The surface covered by this nanobody combines helices, strands and their connecting loops, with aromatic and aliphatic side chains lying among polar and charged ones. It belongs to a transcriptional regulator from Lactobacillales, and the sequence may represent just one domain of that protein.

Target sequence: MRFKILDTTTTNNFNDPDIQNKLKQLWVQNNKILTQLAEKKRVIACVYYNYISNYKGNYSVALCREDDMDFDFDTMQYNWRIYKVDTADPIGVINTWKKVWDDEEHGIIKRIYGFDYEQYNLNGNDVTIHIAIQ

Starting nanobody (VHH): QVQLVESGGGLVQPGGSLRLSCAASRSDVGFFSMGWYRQAPGKERESVASHLGFFLTFYADSVKGRFTISRDNAKNTVYLQMNSLKPEDTAVYYCTTSLFGALFASWGQGTQVTVSS

The predicted pose of the binder on its target:
């Protein structure tokens, strides 16, 4: 699967006091195109990339559309550990990331820190988190 | 963080209805995951309903067809319409929000719902 960046920002989960505003603006400023993609039942991805270190460091985050011809990310570059988000959980995305970090801390997965992504599949009405692994 | 204030709880007979409200202090509610959890005495907190971003809505199996989550972006408010209430729905109901990605969740203080004859 191939993803084209619509918009992107750089932040840190623990050390950026503006993280909430940055992520809100990322989604708000692109609401029109995201709505159009959702109406067409196209895949929307939220891609995490340019990791400076591990999940505690700085990274870039991008909203992406699927595009096979014009793309910034190609999922064939890595092997993936796939985590299904519990969509009945109002904080299921956060809880799934906590599971990823816990699995990493316990050595259950070995992350590459190339790029990772959340896939919003509107056809299947599901959300999955894809972690690049060795 | 977003400050969340729940309201609309109370005592209702089985088969009755209630509408819970969750007012957010920030205009960015429309792009959060917004949702409801509940906790009965002596039980673990469980998910009830969520609105993920602006395009996905999910329900726990125990409430499907009876509960409806909705939002009013002009009022920065999310709602839980609860119909055909059962004694098993008795719990403290909590509103939650999250941003997309690996971000914090905010929680309200909760509102009591009691379904009893």
């Amino acid at each position: 699967m191939r993803f084209k960046i619509l918009d992107t920002t750089t932040t840190n989960n623990f050390n950026d006091p503006d993280i909430q505003n940055k992520l809100k603006q990322l989604w708000v400023q692109n609401n029109k195109i995201l709505t159009q993609l959702a109406e067409k039942k196209r895949v929307i991805a939220c891609v995490y990339y340019n990791y400076i270190s591990n999940y505690k460091g700085n990274y870039s985050v991008a909203l992406c559309r699927e595009d096979d011809m014009d793309f910034d990310f190609d999922t064939m570059q890595y092997n993936w550990r796939i985590y299904k988000v519990d969509t009945a959980d109002p904080i299921g995305v956060i809880n799934t990331w906590k599971k990823v970090w816990d699995d990493e801390e316990h050595g259950i997965i070995k992350r590459i820190y190339g790029f990772d992504y959340e896939q919003y599949n509107l056809n299947g009405n599901d959300v999955t988190i894809h972690i690049a692994i060795q | 963080q977003v400050q969340l204030v729940e309201s609309g709880g109370g005592l209702v007979q089985p088969g009755g209805s209630l509408r819970l409200s969750c007012a957010a202090s920030r205009s960015d509610v429309g792009f959060f995951s917004m949702g409801w959890y509940r906790q009965a005495p002596g039980k673990e907190r469980e998910s009830v309903a969520s609105h993920l971003g602006f395009f996905l809505t999910f329900y726990a199996d125990s409430v499907k067809g009876r509960f409806t989550i909705s939002r009013d972006n002009a009022k920065n408010t999310v709602y839980l319409q609860m119909n055909s209430l059962k004694p098993e729905d008795t719990a403290v109901y909590y509103c939650t929000t999250s941003l997309f990605g690996a971000l914090f969740a905010s929680w309200g203080q909760g509102t009591q719902v009691t379904v009893s004859s």

Residues are numbered sequentially along each chain, not by an antibody scheme. All structures and effects on binding described here are computed predictions, not laboratory measurements. Each step mutated the parent sequence, meaning the best design up to that point, and was compared with it.

## Step 1: F58L+F100R

F58L+F100R was expected to reduce affinity sharply. In the parent, CDR2 residue F58 lay against target T87 and N125, while F100 in CDR3 packed on the target's helical W27. The variant could not be placed with confidence, so its contacts are unknown. Trading an aromatic partner of tryptophan for a flexible, charged arginine may have been costly, but this step could not separate the two mutations. Neither was kept.

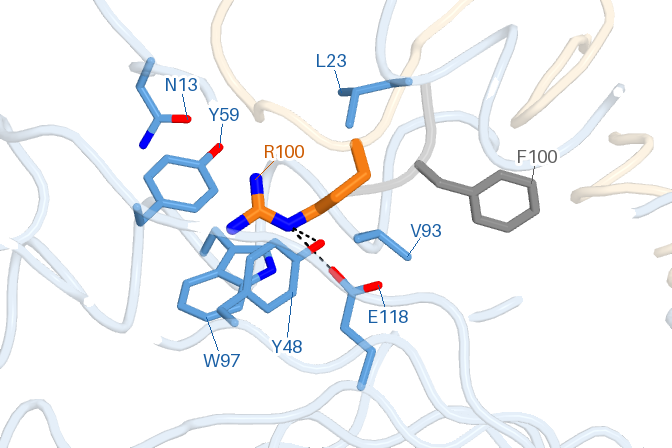
F100R, with the old side chain in gray, the new one in orange and target residues, including L23, V93, W97 and E118, in blue. In every panel, a dashed line is a polar contact in that particular model; only those that persist from model to model count as bonds in the text.

## Step 2: L52D+F100V

The pair L52D+F100V was expected to reduce affinity and was discarded. L52 in CDR2 had rested on target V93, a nonpolar neighbor that offers a carboxylate nothing in return for shedding water. Valine at 100 remained hydrophobic but offered much less surface than the ring that had met target W27. Either loss could have mattered, and no reliable pose emerged to distinguish them.

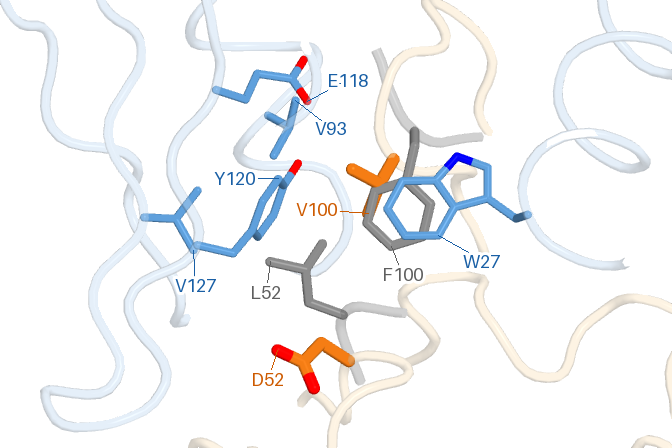
F100V and L52D with target W27, V93, E118, Y120 and V127.

## Step 3: L52M+F54M+T96D

A large reduction in affinity was expected from L52M+F54M+T96D. The parent's CDR2 used L52 against target V93 and F54 against L34, while T96 in CDR3 grazed target P90 and I91. The methionines preserved hydrophobicity but changed shape and added flexibility, and the aspartate introduced charge beside a nonpolar stretch of loop. With no trustworthy model of the complex, these remained possible explanations only. The parent stood.

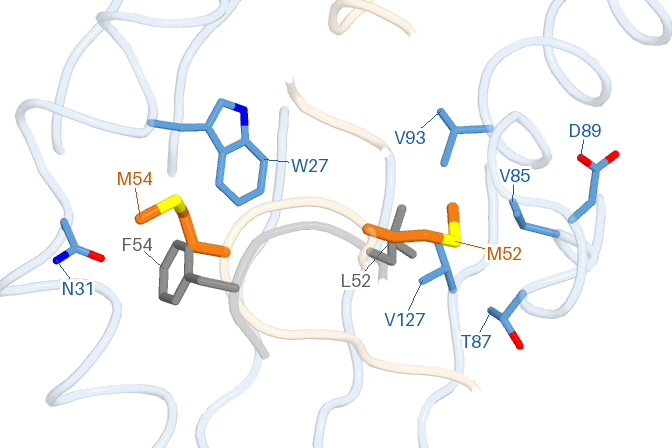
F54M and L52M with target residues including W27, N31, V93 and V127.

## Step 4: F104E

F104E was expected to enhance affinity and became the parent sequence. The CDR3 phenylalanine had made only glancing contact with target I94, and the glutamate made similarly light contact with K98 on the same helix. Replacing an underused hydrophobic ring with an acid near a lysine is chemically sensible, although no salt bridge appeared, and such faint contacts do not fully explain the gain.

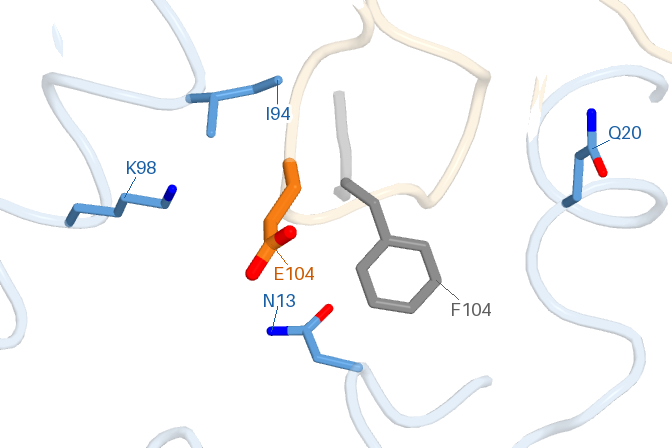
F104E with target N13, Q20, I94 and K98.

## Step 5: F58L

On its own, F58L was expected to leave affinity about the same, and it was not adopted. The binder's F58 had packed on target T87, L122 and neighboring strand residues, N125 among them. Leucine retained T87, and binder L56 took up the contact with N125, while framework S47 lost its packing on target A88. The ring at 58 thus appeared dispensable. That cast suspicion on F100R in step 1, though the arginine was never tested alone.

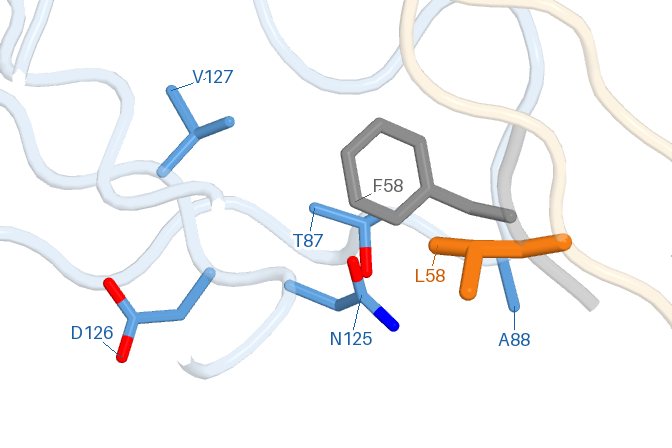
F58L with target T87, A88, N125, D126 and V127.

## Step 6: G35P+L56F+T96S

With G35P+L56F+T96S, affinity was expected to fall steeply, and the parent was retained. Binder G35, at the end of CDR1, had just brushed target P90, and T96 had packed on that same proline. L56 in CDR2 had fitted against target Y120 and L122. The variant had no dependable pose. Proline might have distorted the nanobody's strand, phenylalanine might have crowded the leucine's site, or serine might have missed the threonine's methyl group.

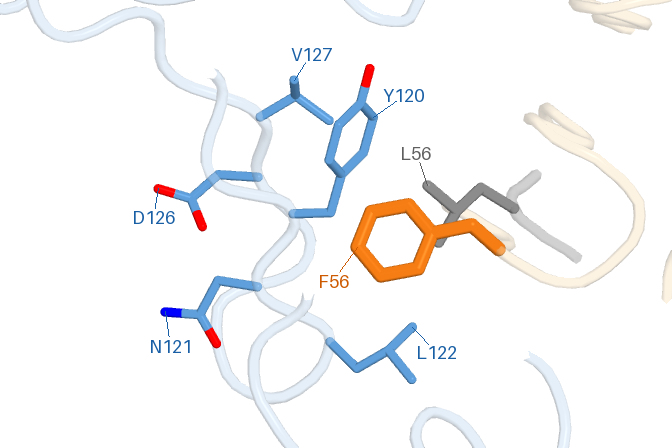
L56F with target Y120, N121, L122, D126 and V127.

## Step 7: L52E+F54L

L52E+F54L was expected to reduce affinity greatly. In this parent, binder L52 sat loosely among target P90, V93 and V127, and F54 packed on W27 and N31. Glutamate would bring charge into nonpolar surroundings, while leucine would remove a flat aromatic face. Again the binding mode was unresolved, and the pair was dropped. Every variant altering binder 52 or 54 had fared poorly, but always with other mutations present.

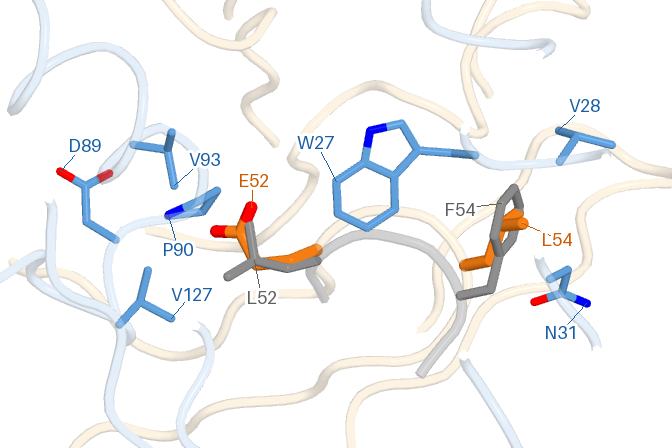
F54L and L52E, with the variant laid onto the earlier design's pose, beside target residues including W27, N31, P90, V93 and V127.

## Step 8: S98T+L99F+G101S

The CDR3 mutations S98T+L99F+G101S were expected to reduce affinity and were not carried forward. T98 kept the serine's packing on target I94 and added I91. F99 packed on target Q20, which leucine had only skimmed, and S101 added a light touch on I94 to the glycine's slight contacts with I19 and L23. These added contacts do not explain the loss. One possibility is that the bulkier residues restricted the shape of the loop.

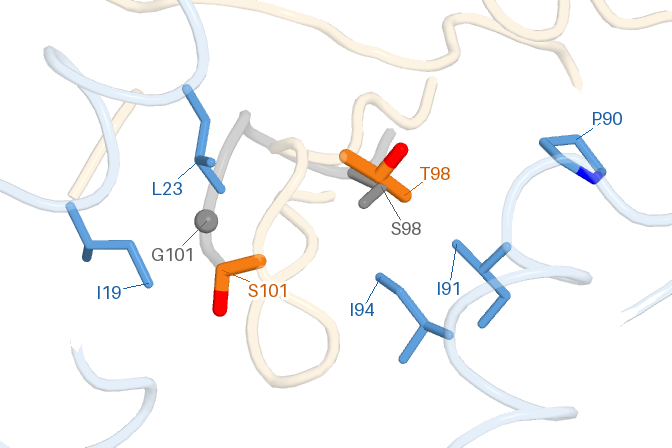
S98T and G101S with target I19, L23, P90, I91 and I94.

## Step 9: L103H

Little change in affinity was expected from L103H, so the parent stayed. This CDR3 leucine had packed on target F14 and W101, with a backbone hydrogen bond to K98. Histidine packed on I94 and K98 instead. Elsewhere, binder Y37 switched its hydrogen bond from target D89 to the A88 backbone, and A105 lost contact with I91. New hydrogen bonds joined binder T57 to target N125 and binder S98 to the target's P90 backbone. Gains and losses apparently balanced.

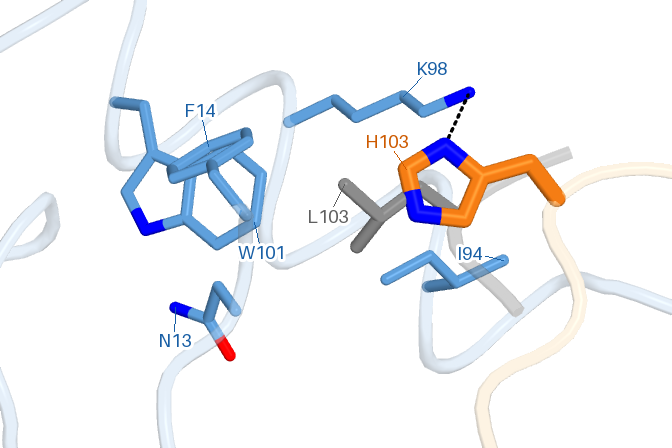
L103H with target N13, F14, I94, K98 and W101.

## Step 10: V29S+L99G

V29S+L99G was expected to enhance affinity, and both mutations joined F104E in the parent sequence. V29 in CDR1 had hardly reached target Q20, whereas serine hydrogen-bonded to it and used its backbone to bond to K24. Glycine at 99 gave up the leucine's marginal Q20 contact, and neighboring binder F100 now packed on that glutamine. A small hydroxyl suits this polar part of the helix, and glycine may have let CDR3 settle closer, but their contributions were not separated.

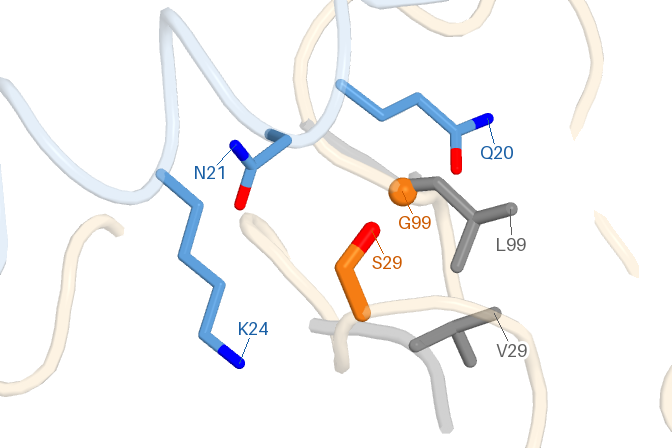
V29S and L99G with target Q20, N21 and K24.

## Step 11: F32R+G53L+F58G

Together, F32R+G53L+F58G were expected to enhance affinity, and all three entered the parent sequence. In CDR1, F32 had packed on target W27, while the arginine packed on V93. In CDR2, G53 had scarcely touched W27, but leucine reached both W27 and Y120. G58 surrendered the ring's packing on target T87, L122, N125 and V127, staying only lightly in touch with T87 and A88.

Around them, binder L52 gained target Y120, F54 moved from V28 toward L34, and Y37 gained I91. Binder S47 lost its packing on A88, and S50 its hydrogen bond to the T87 backbone. Filling the space by the target's aromatic rings with leucine is an attractive explanation, though no variant isolated it.

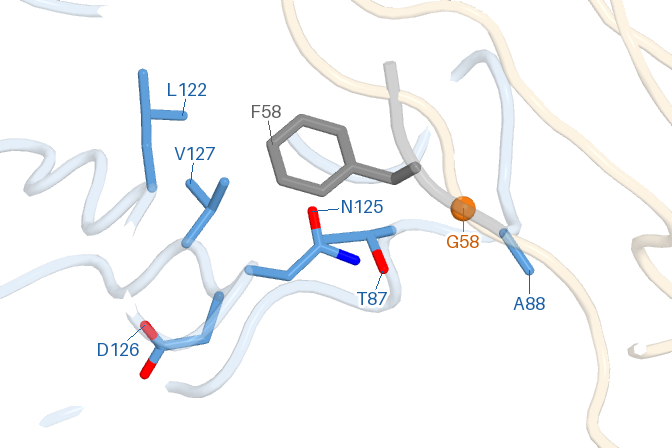
F58G with target T87, A88, L122, N125, D126 and V127.

## Step 12: G30D+A102N

G30D+A102N was expected to have no appreciable effect on affinity and was set aside. In CDR1, the G30 backbone had hydrogen-bonded to target Q20, while aspartate packed on K24. In CDR3, A102 had packed on target N13, but asparagine merely grazed Q20 and I94. The binder's F100 and G101 backbones also let go of Q20, as the L103 backbone gained a bond to target K98. The polar contacts seemed rearranged without net benefit.

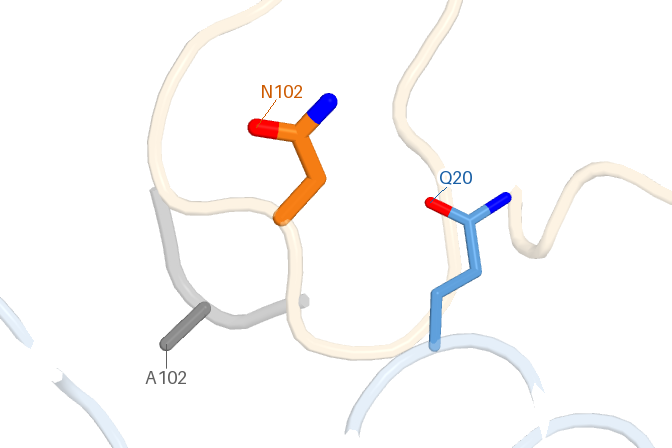
A102N near target Q20, with the old binder laid onto the new pose.

## Step 13: S33T+S50F+E104D

A marked reduction in affinity was expected for S33T+S50F+E104D, which was rejected. T33 in CDR1 preserved the serine's packing and hydrogen bond to the backbone of target P90. In CDR2, S50 had packed on target A88 and P90, while phenylalanine met T87 and A88. E104 had lightly touched target Q20 and I94, and D104 just reached I91.

The whole binder shifted. Framework Y37 lost its hydrogen bond to target D89 and its packing on D89 and I91. It bonded to the A88 backbone instead, while binder D28 formed a salt bridge with target K24 and F54 packed on V28, evidently without compensating. A bulky ring at 50 may have pried the nanobody off the target loop, although the other mutations could have contributed.

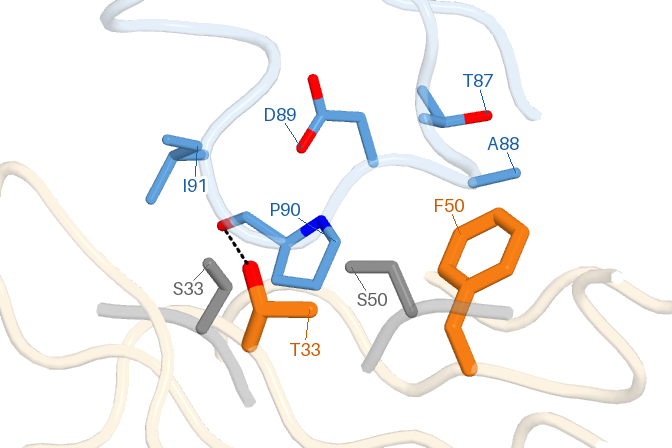
S50F and S33T with target T87, A88, D89, P90 and I91.

## Step 14: G30D

Affinity was expected to remain essentially level with G30D alone, and the glycine was retained. The aspartate formed a salt bridge with target K24, while binder E104 formed one with target K98 and the L103 backbone also bonded to that lysine. However, the backbone bonds from binder G30, F100 and G101 to target Q20 disappeared, along with A102's packing on N13. The new ion pairs seemingly only repaid what was lost.

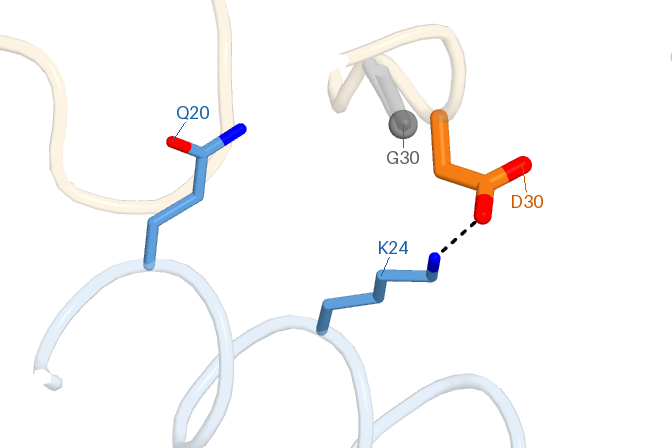
G30D with target Q20 and K24.

## Step 15: G99R+F100Y+A102Y

G99R+F100Y+A102Y was expected to leave affinity roughly unchanged and did not replace the parent. R99 found no stable partner, where glycine had brushed target Q20. Y100 kept the phenylalanine's packing on target L23, K24 and W27 but lost its Q20 contacts, and Y102 packed on Q20 where alanine had met N13. Binder L103 gained a backbone bond to target K98, while L52 lost target Y120 and S98 lost I91. Keeping an aromatic ring at 100 may explain why these changes were tolerated.

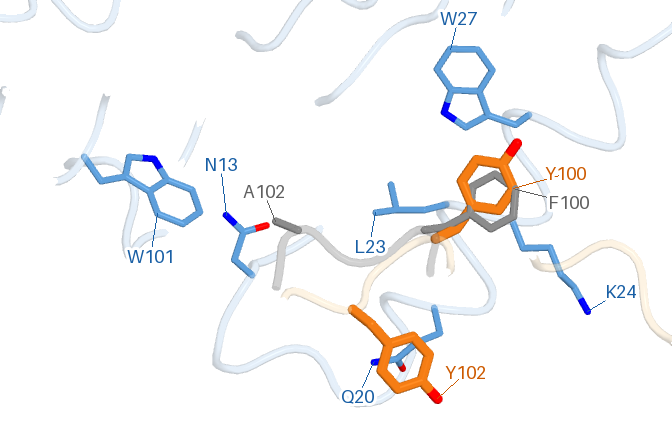
F100Y and A102Y with target N13, Q20, L23, K24, W27 and W101.

## What the target asks of a binder

The best design came from step 11 and carried V29S+F32R+G53L+F58G+L99G+F104E. Its modelled interface was confident, and it was expected to bind far more tightly than the starting nanobody.

Final sequence: QVQLVESGGGLVQPGGSLRLSCAASRSDSGFRSMGWYRQAPGKERESVASHLLFFLTGYADSVKGRFTISRDNAKNTVYLQMNSLKPEDTAVYYCTTSGFGALEASWGQGTQVTVSS

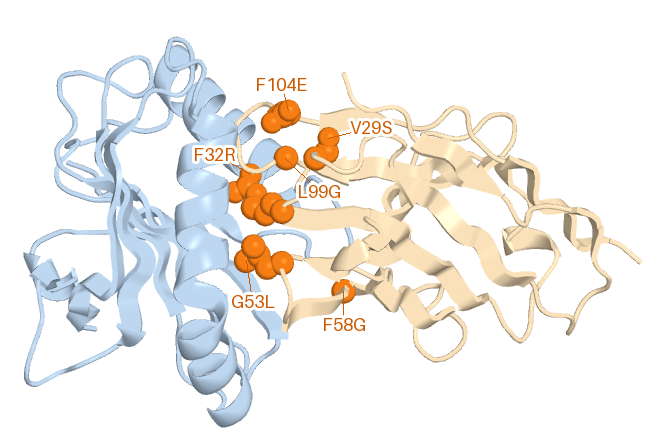
The whole final complex, with the target in pale blue, the binder in pale orange and side chains that differ from the start as orange spheres.

The predictions favored a hydrophobic CDR2, with leucines at 52, 53 and 56 and phenylalanines at 54 and 55 covering target W27, L34, A38, I44, V93, Y120 and L122. They also favored an aromatic residue at binder 100 against target L23, K24 and W27, with the backbones of G30, F100 and G101 bonding to target Q20. The target loop from D86 to I91 was held by small binder residues, S33, S47, A49, S50 and T96, together with Y37, which hydrogen-bonded to D89.

At the margins, the models preferred glutamate to phenylalanine at binder 104, accepted serine at 29 and needed no large side chain at 58 or 99. They argued against acids at 52 or 96, proline at 35, bulk at 50 and loss of the ring at 54 or 100, with the caution that each was tested only in combination. Extra contacts, even salt bridges, brought no predicted gain when they came at the expense of the backbone bonds to target Q20.